# Side-chain replacements in a minibinder against a hemerythrin family protein

The target is a hemerythrin family protein from an Acidimicrobiales bacterium.

Target sequence: MAFLDWTTQYDLGVTSMDAQHKALVASMNALHARAEAGAPGDELLRLVDSLADLTQRHFAAEEEHMERIGFPGLTSHKGIHVTLLDKLATHRADVAAKGAPDEKFFAFRRFWLTSHITGIDTKYAEHGAKATVAAAR

Starting binder sequence: SEIERAEAEIREIKRQDRELLKEIARAEDTEENARRFHRRFLAIQNRMEAAYDRLFKLKRAAQ

This is the structural model for those sequences.
């Protein structure tokens, strides 16, 4: 069973960010599949570390995008990113102690990823679209 | 059931999460507002973690 199936509801219309969101989902699906297959704990932890690096790089790129388009909510959005990275670090420690991510790890990650994309990322996509239309006029 | 009540709590936390994100989007993006929103956002994340932990403990106990 996949961690998350990509659907068009997650498409922001910002090509680079959509690609990075798809990469995050793919990384989570890979981790989930390896965990279900009973992969060794060191492999699973390495996949969690790769996910954390990808997440951190994505958040940095997203913040640069928001800054470039003059998104007025940048400060609050950065704070959300800090919180989610801190949570990932805590979850990494739990995975290391248990030897594998469990059901709550995946349920929580699914919750924040989908909520973040559809709930707050859409705001910078909407802002950017308005700026593009204004420039073309 | 206990599982149904836990699932209902998760739905309520999701509703509150959506409402907080709407508030963040509408507010002036000051350092003070960002700090206040950060605390509320963290609290919702902590509640959701606890709610999923409870849900999966209940599901395992029912096996």
């Amino acid at each position: 069973m996949a961690f998350l199936d990509w659907t068009t509801q997650y498409d922001l219309g910002v090509t680079s960010m959509d690609a990075q969101h798809k990469a995050l989902v793919a990384s989570m699906n890979a981790l989930h599949a390896r965990a279900e297959a009973g992969a060794p704990g060191d492999e699973l932890l390495r996949l969690v570390d790769s996910l954390a690096d990808l997440t951190q790089r994505h958040f940095a790129a997203e913040e640069e995008h928001m800054e470039r388009i003059g998104f007025p909510g940048l400060t609050s959005h950065k704070g959300i990113h800090v919180t989610l990275l801190d949570k990932l670090a805590t979850h990494r420690a739990d995975v290391a102690a248990k030897g594998a991510p469990d059901e709550k790890f995946f349920a929580f990650r699914r919750f924040w990823l989908t909520s973040h994309i559809t709930g707050i990322d859409t705001k910078y996509a909407e802002h950017g679209a308005k700026a593009t239309v204004a420039a073309a006029r | 059931s206990e599982i149904e009540r836990a699932e209902a709590e998760i739905r309520e936390i999701k509703r509150q999460d959506r409402e907080l994100l709407k508030e963040i989007a509408r507010a002036e993006d000051t350092e003070e507002n960002a700090r206040r929103f950060h605390r509320r956002f963290l609290a919702i994340q902590n509640r959701m973690e606890a709610a999923y932990d409870r849900l999966f403990k209940l599901k395992r106990a029912a096996q």

Every statement about binding rests on a computed assessment of a predicted structure, and neither structures nor outcomes are measured.

## Step 1. p.Leu21Gln

Leu21, in the binder's first helix, rests against target Gly119 and Ile120. Its replacement by glutamine is disfavored by the calculation, and the starting design is kept. Gln21 retains both contacts and adds a hydrogen bond to target Ser115. That bond probably fails to repay the cost of partly burying a polar amide against a nonpolar patch.

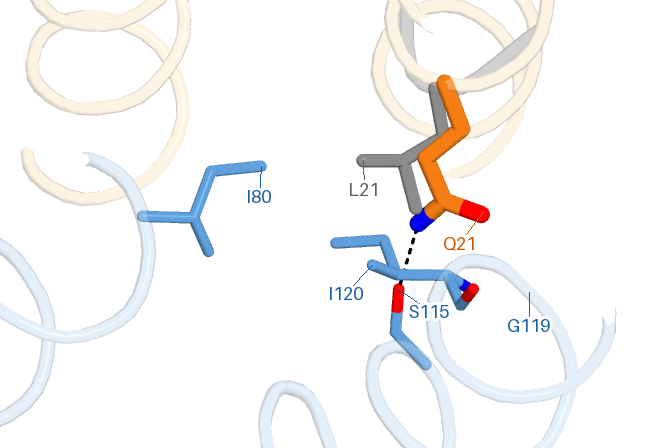
p.Leu21Gln, with the old side chain in gray, the new one in orange, and target Ile80, Ser115, Gly119 and Ile120 in blue. In every panel, a dashed line is a polar contact in that particular model; the text goes by what most predictions agree on, which may be fewer bonds.

## Step 2. p.Ala34Ser, p.His38Arg and p.Phe41Trp

In the binder's second helix, Ala34 touches target Thr75, His38 hydrogen-bonds to Thr83, and Phe41 lies against Ile80, Thr83 and Leu84. Together the replacements are predicted to be neutral, and none is carried forward. Ser34 adds a hydrogen bond to the Thr75 backbone, Arg38 keeps the Thr83 bond while reaching target Gly79 and Val82, and Trp41 covers the same residues as phenylalanine. The new side chains seem largely to reproduce the old roles.

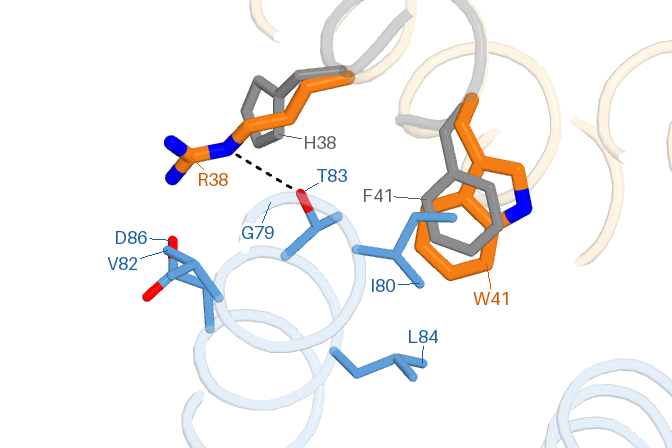
p.Phe41Trp and p.His38Arg beside target Gly79, Ile80, Val82, Thr83 and Leu84.

## Step 3. p.Ala25Asp, p.Phe37Leu and p.Phe56His

Binder Ala25 contacts target Lys123, Phe37 grazes Ser76, and Phe56 covers Glu103, Lys104 and Ala107. The variant is a far poorer predicted binder and is dropped. It cannot be placed reliably on the target, so its contacts are unknown. Adding polarity at two nonpolar contact positions may be responsible, but the three effects cannot be separated.

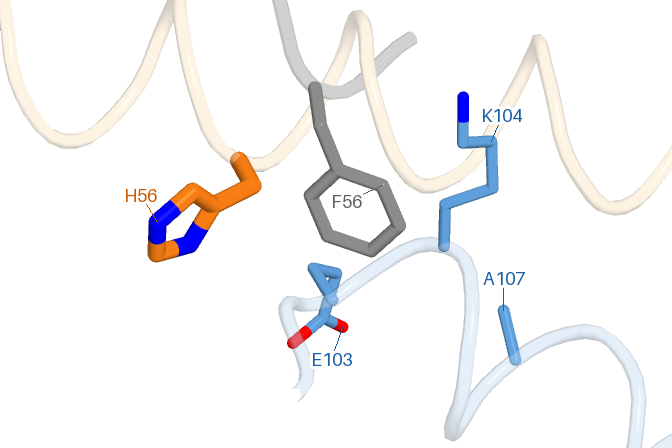
p.Phe56His with target Glu103, Lys104 and Ala107.

## Step 4. p.Ile24Gln, p.Glu31Gln and p.Asn46Glu

Binder Ile24 lightly touches target Ser76, Ile80 and Ile120, Glu31 just reaches Thr75, and Asn46 hydrogen-bonds to Lys87. The calculation strongly disfavors this set, which is not retained. No dependable bound arrangement emerges, and the few original contacts do not explain so large a loss. One possibility is that Ile24 helps hold the binder's own helices together.

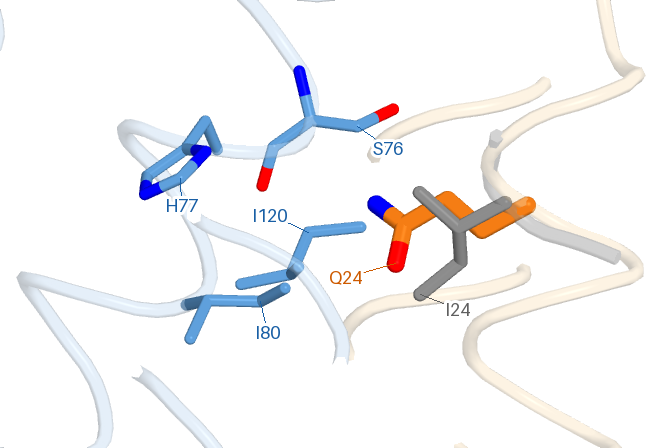
p.Ile24Gln, with the variant superimposed on the earlier design's pose, near target Ser76, His77, Ile80 and Ile120.

## Step 5. p.Asp29Glu, p.Glu31Ala and p.Met48Leu

Asp29, in the binder's loop, sits against target Pro72 and Gly73 and hydrogen-bonds to the backbone of Leu74, Thr75 and Ser76, as well as to the last two side chains. Binder Glu31 skims Thr75, while Met48 meets target Phe108 and Phe111. These replacements are predicted to destabilize the complex severely and are discarded. The model finds no convincing placement. Glutamate's extra methylene could push the carboxylate out of its hydrogen-bond network, although branched leucine may also fit the aromatic pair poorly.

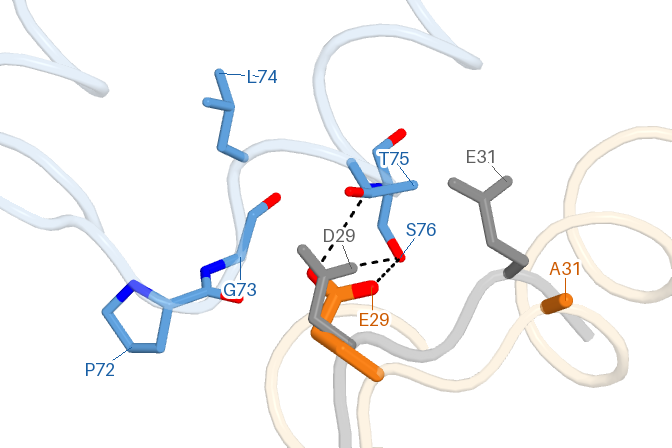
p.Asp29Glu and p.Glu31Ala alongside the target segment from Pro72 to Ser76.

## Step 6. p.Tyr52Trp

Binder Tyr52 lies across target Ala107, Phe108 and Phe111. Tryptophan here gives a poorer predicted binder, so tyrosine stays. Trp52 keeps Ala107 and Phe108 but exchanges Phe111 for target Lys104. The larger double ring may be too bulky to settle well on this part of the helix.

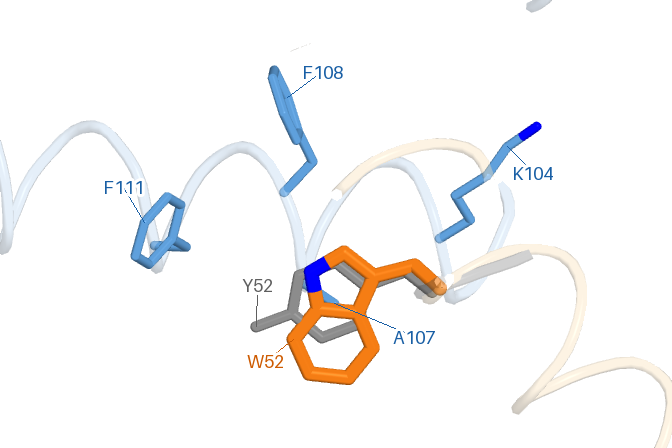
p.Tyr52Trp with target Lys104, Ala107, Phe108 and Phe111.

## Step 7. p.Asp53Ala

Binder Asp53 forms a salt bridge with target Lys104. Trimming it to alanine is predicted to be deleterious, and aspartate is retained. Ala53 still touches the lysine but cannot pair with its charge, which suggests that the ionic interaction is what makes this position useful.

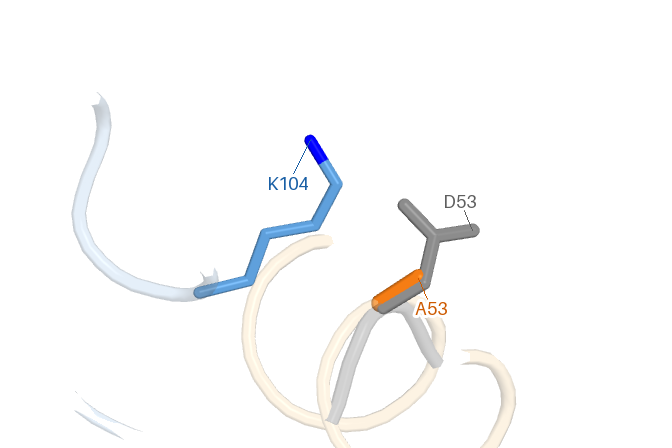
p.Asp53Ala opposite target Lys104.

## Step 8. p.Lys14Asn

Binder Lys14 leans on target Phe111. The calculation disfavors asparagine, leaving the best design so far unchanged. Asn14 hardly reaches the ring, and elsewhere binder Glu49 loses its packing against target Lys87. Lysine's long hydrocarbon stem probably offers Phe111 a surface that a short amide cannot.

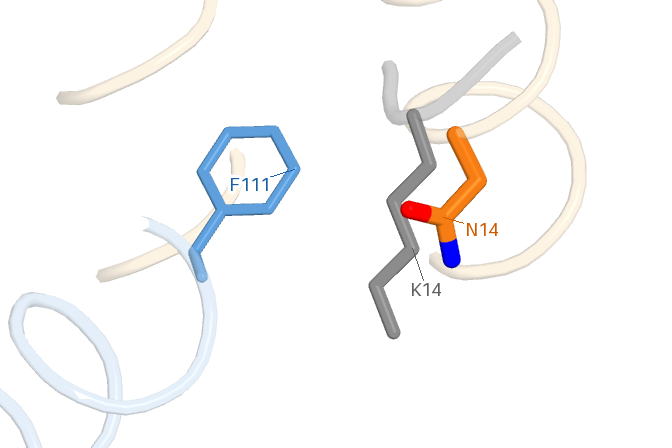
p.Lys14Asn next to target Phe111.

## Step 9. p.Asp17Ala, p.Ala34Gly and p.Asn46Tyr

Binder Asp17 touches target Phe111 and hydrogen-bonds to Ser115, Ala34 contacts Thr75, and Asn46 bonds to Lys87. The combination is predicted to be strongly deleterious and is set aside.

The Ser115 and Lys87 hydrogen bonds disappear, Gly34 makes a backbone hydrogen bond to target Ser76, and the binder shifts. Its Ile24 and Ala27 engage target Lys123 in place of Ala25, while Asp29 loses its hold on target Gly73 and Leu74. The lost bonds and glycine's flexibility within a helix could both contribute.

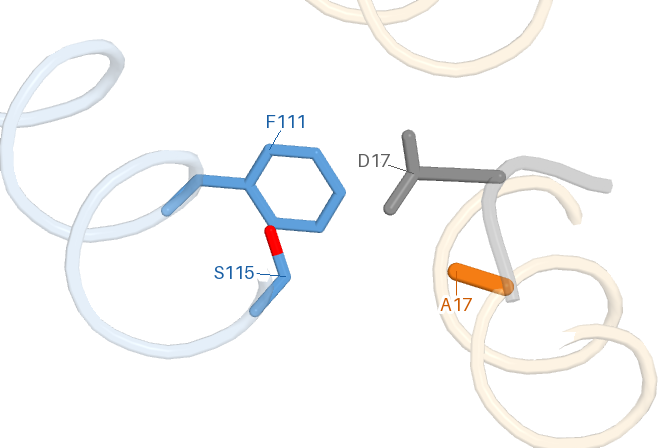
p.Asp17Ala with target Phe111 and Ser115.

## Step 10. p.Leu42Glu, p.Tyr52Arg and p.Arg60Lys

Binder Leu42 contacts target Thr83, Tyr52 covers Ala107, Phe108 and Phe111, and Arg60 has no consistent partner. The result is a much poorer predicted binder, which is not kept. Its position on the target is uncertain. Placing charges at two packing positions is a plausible cause, though no single replacement can be blamed.

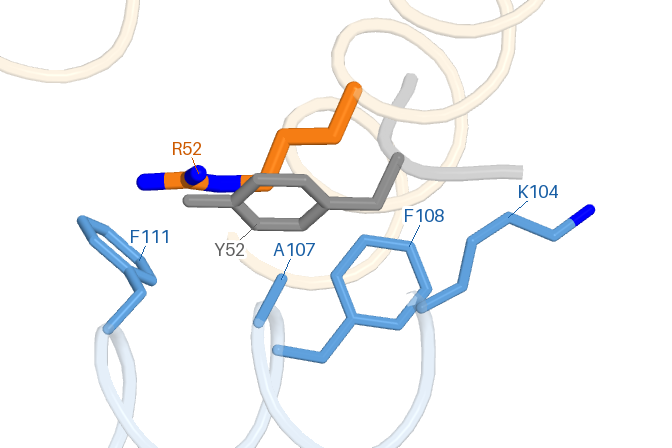
p.Tyr52Arg near target Lys104, Ala107, Phe108 and Phe111.

## Step 11. p.Gln45Met

Gln45, midway along the binder's second helix, touches target Phe108. Methionine is predicted to stabilize the complex, and this variant becomes the best design so far. Met45 contacts both Phe108 and Phe111. Its flexible, nonpolar side chain is similar in length to glutamine's and probably fits against the two rings without the cost of stripping water from an amide.

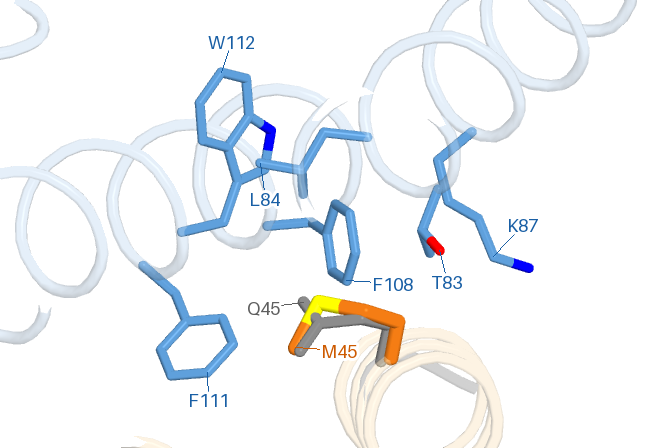
p.Gln45Met among target Leu84, Lys87, Phe108, Phe111 and Trp112.

## Step 12. p.Leu21Asn

In the binder carrying Met45, Leu21 rests on target Gly119. Asparagine is predicted to destabilize the complex and is not adopted. Asn21 touches Gly119 and Ile120, and binder Tyr52 gains contact with target Lys104, so the contacts alone do not explain the decline. As with glutamine in step 1, an amide appears ill suited to this nonpolar patch.

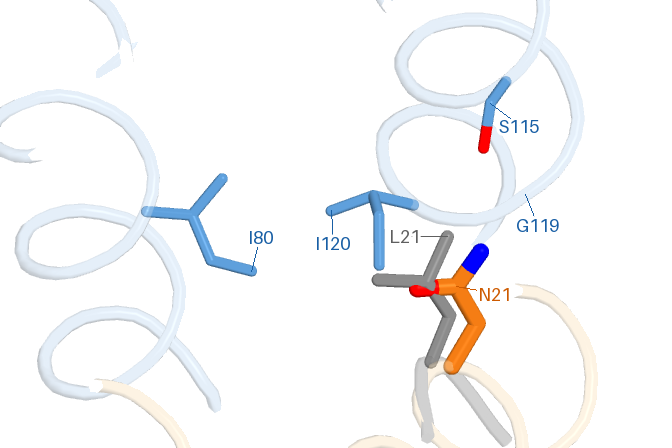
p.Leu21Asn with target Ile80, Ser115, Gly119 and Ile120.

## Step 13. p.Lys14Pro, p.Met48Arg and p.Phe56Met

Binder Lys14 contacts target Phe111, Met48 meets Phe108 and Phe111, and Phe56 covers Glu103, Lys104 and Ala107. This set is heavily disfavored by the calculation and goes no further. There is no trustworthy model of its contacts. Proline may distort the first helix and arginine would bring charge to the aromatic patch, while the effect of Met56 remains unresolved.

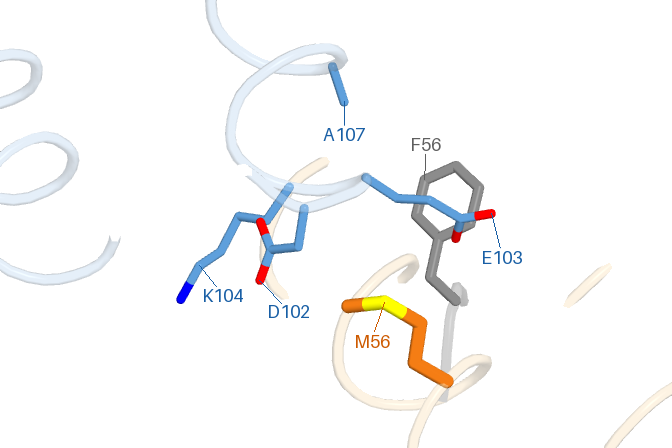
p.Phe56Met beside target Asp102, Glu103, Lys104 and Ala107.

## Step 14. p.Ile24Phe, p.Asn46Asp and p.Glu49Leu

Binder Ile24 grazes target Ser76, Ile80 and Ile120, and Asn46 hydrogen-bonds to Lys87. Binder Glu49 forms a salt bridge with that lysine, bonds to target His91 and touches Phe108. The variant is a far poorer predicted binder and is dropped.

Phe24 reaches target Ile120 and Lys123, Asp46 pairs with Lys87, and Leu49 keeps only Phe108. The binder moves, separating its Asp29 from target Gly73 and Leu74. Loss of the polar contacts of Glu49, added bulk at position 24, or both may account for the result.

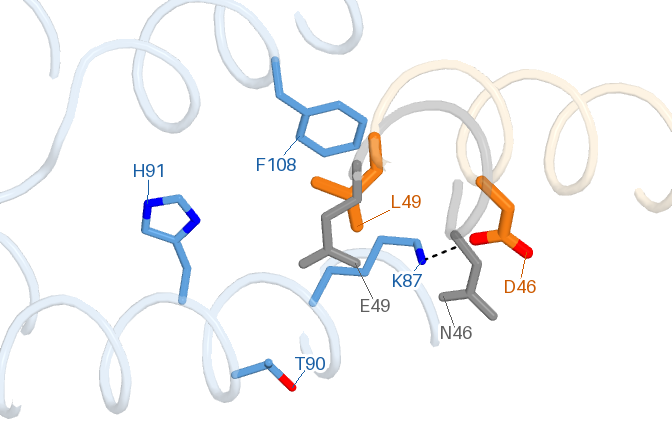
p.Glu49Leu and p.Asn46Asp with target Lys87, Thr90, His91 and Phe108.

## Step 15. p.Lys14Met, p.Asn46Trp and p.Asp53Glu

Binder Lys14 lies on target Phe111, Asn46 bonds to Lys87, and Asp53 pairs with Lys104. The replacements are predicted to destabilize the complex greatly, and none is retained. Met14 only brushes Phe111, Trp46 lies against target Thr83 and Lys87 without the hydrogen bond, and Glu53 loses the salt bridge despite keeping the charge. The binder shifts, drawing its Asp29 off target Pro72 and Gly73. As in step 9, a large ring at position 46 may contribute, but neither step isolates it.

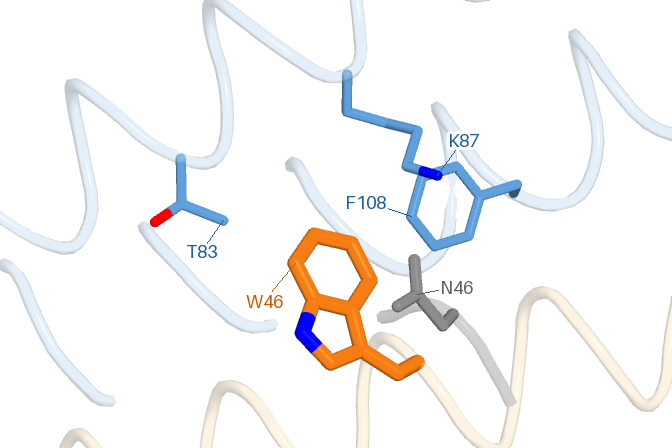
p.Asn46Trp near target Thr83, Lys87 and Phe108.

## Step 16. p.Leu21Tyr

Binder Leu21, which contacts target Gly119, becomes tyrosine. The calculation neither favors nor disfavors the replacement, so it is not taken up at this step. Tyr21 spreads over target Ile80, Ser115, Gly119 and Ile120. Its ring presumably supplies the nonpolar surface that the amides lack, although the broader contact brings no clear predicted gain.

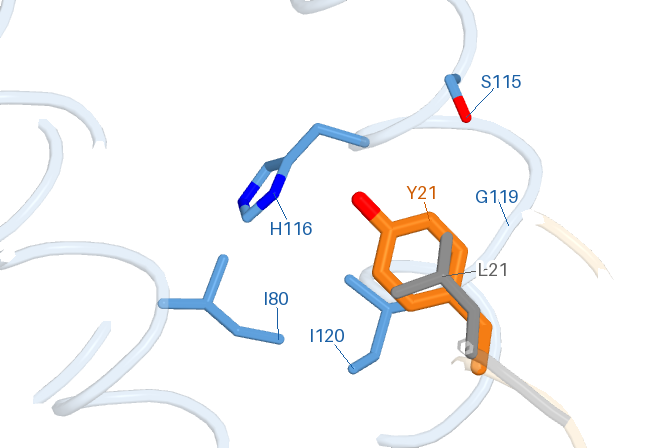
p.Leu21Tyr with target Ile80, Ser115, His116, Gly119 and Ile120.

## Step 17. p.Met45Gln, p.Asn46Asp and p.Tyr52Leu

Binder Met45 touches target Phe108 and Phe111, Asn46 bonds to Lys87, and Tyr52 covers Ala107 and both phenylalanines. The set is predicted to be neutral, and the best design so far stands. Gln45 and Leu52 both lose Phe111, Asp46 forms a salt bridge with Lys87, and binder Glu49 gains packing against target His91. Since glutamine reverses the predicted gain of step 11, Asp46, Leu52 or the two together probably compensate.

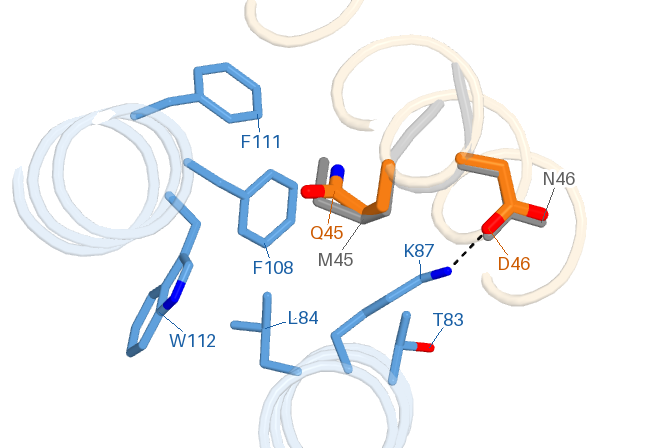
p.Met45Gln and p.Asn46Asp among target Thr83, Leu84, Lys87, Phe108 and Phe111.

## Step 18. p.Leu21Tyr, p.His38Ser and p.Tyr52Leu

Binder Leu21 contacts target Gly119, His38 hydrogen-bonds to Thr83, and Tyr52 spans Ala107, Phe108 and Phe111. This combination is favored by the calculation, and all three replacements join Met45 in the best design so far.

Tyr21 covers target Gly119 and Ile120, Ser38 bonds to the backbone of target Gly79, and Leu52 retains Ala107 and Phe108. Binder Ile24 now settles on target Ile80, and Ala34 reaches Ser76. Smaller side chains at positions 38 and 52 may allow closer seating. Tyr21 alone is predicted to be neutral, which points to the other replacements or to their combination with it.

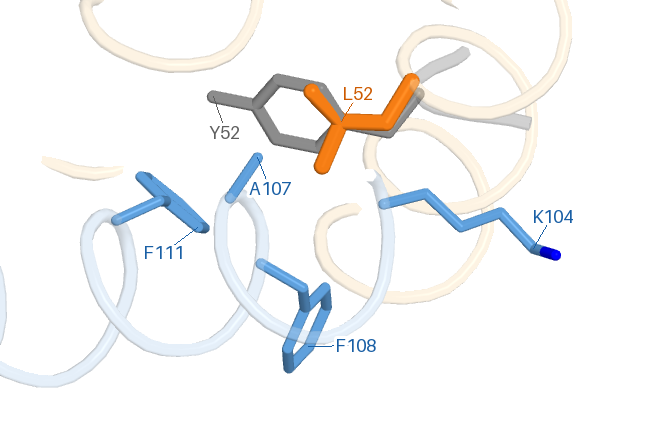
p.Tyr52Leu with target Lys104, Ala107, Phe108 and Phe111.

## Step 19. p.Asn46Asp

Binder Asn46 hydrogen-bonds to target Lys87. Aspartate gives about as good a predicted binder, and asparagine remains. Asp46 makes a salt bridge with the lysine, which binder Met45 now also touches. Because binder Glu49 already pairs with Lys87, a second carboxylate may add little.

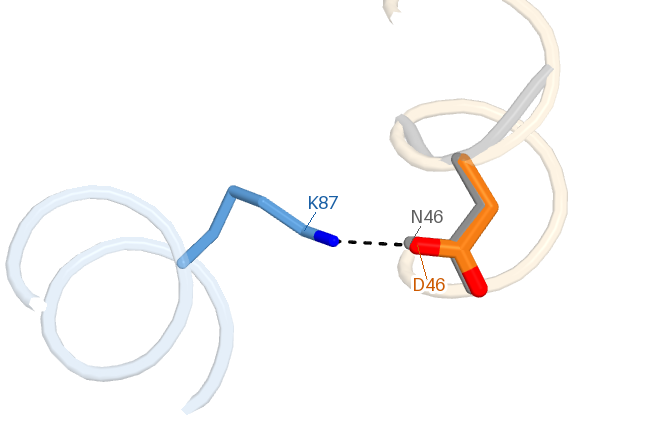
p.Asn46Asp opposite target Lys87.

## The resulting design and what the predictions favor

The best design overall comes from step 18 and carries p.Leu21Tyr, p.His38Ser, p.Gln45Met and p.Tyr52Leu. It is a far better predicted binder than the starting design, and its interface is modelled with confidence.

Final binder sequence: SEIERAEAEIREIKRQDRELYKEIARAEDTEENARRFSRRFLAIMNRMEAALDRLFKLKRAAQ

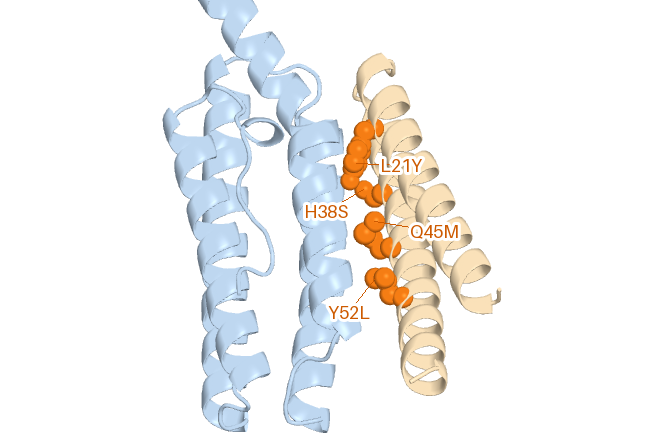
The final complex, with the target in pale blue, the binder in pale orange, and side chains that differ from the start as orange spheres.

The predictions favor nonpolar cover for target Phe108 and Phe111, supplied by binder Met45, Met48, Leu52 and the stem of Lys14. Methionine at position 45 is the only gain traced to a single replacement. Binder Phe41 extends the packing to target Ile80 and Leu84, and Phe56 extends it around Ala107. Position 21 accepts leucine or tyrosine against target Gly119 and Ile120.

Around this core, the favored design places acids opposite lysines, with binder Glu49 at target Lys87 and Asp53 at Lys104, although only Asp53 is tested alone. Binder Asp29 ties the loop to target Leu74 through Ser76, Asp17 bonds to Ser115, and the small Ser38 reaches the Gly79 backbone. Position 46 takes asparagine or aspartate about equally well.

The calculation disfavors amides at position 21, asparagine at 14, tryptophan at 52 and loss of the charge at 53. With less certainty, since the evidence comes from combined replacements, it also argues against charges at packing positions, large rings at 46, a longer acid at 29, and proline or glycine within the helices.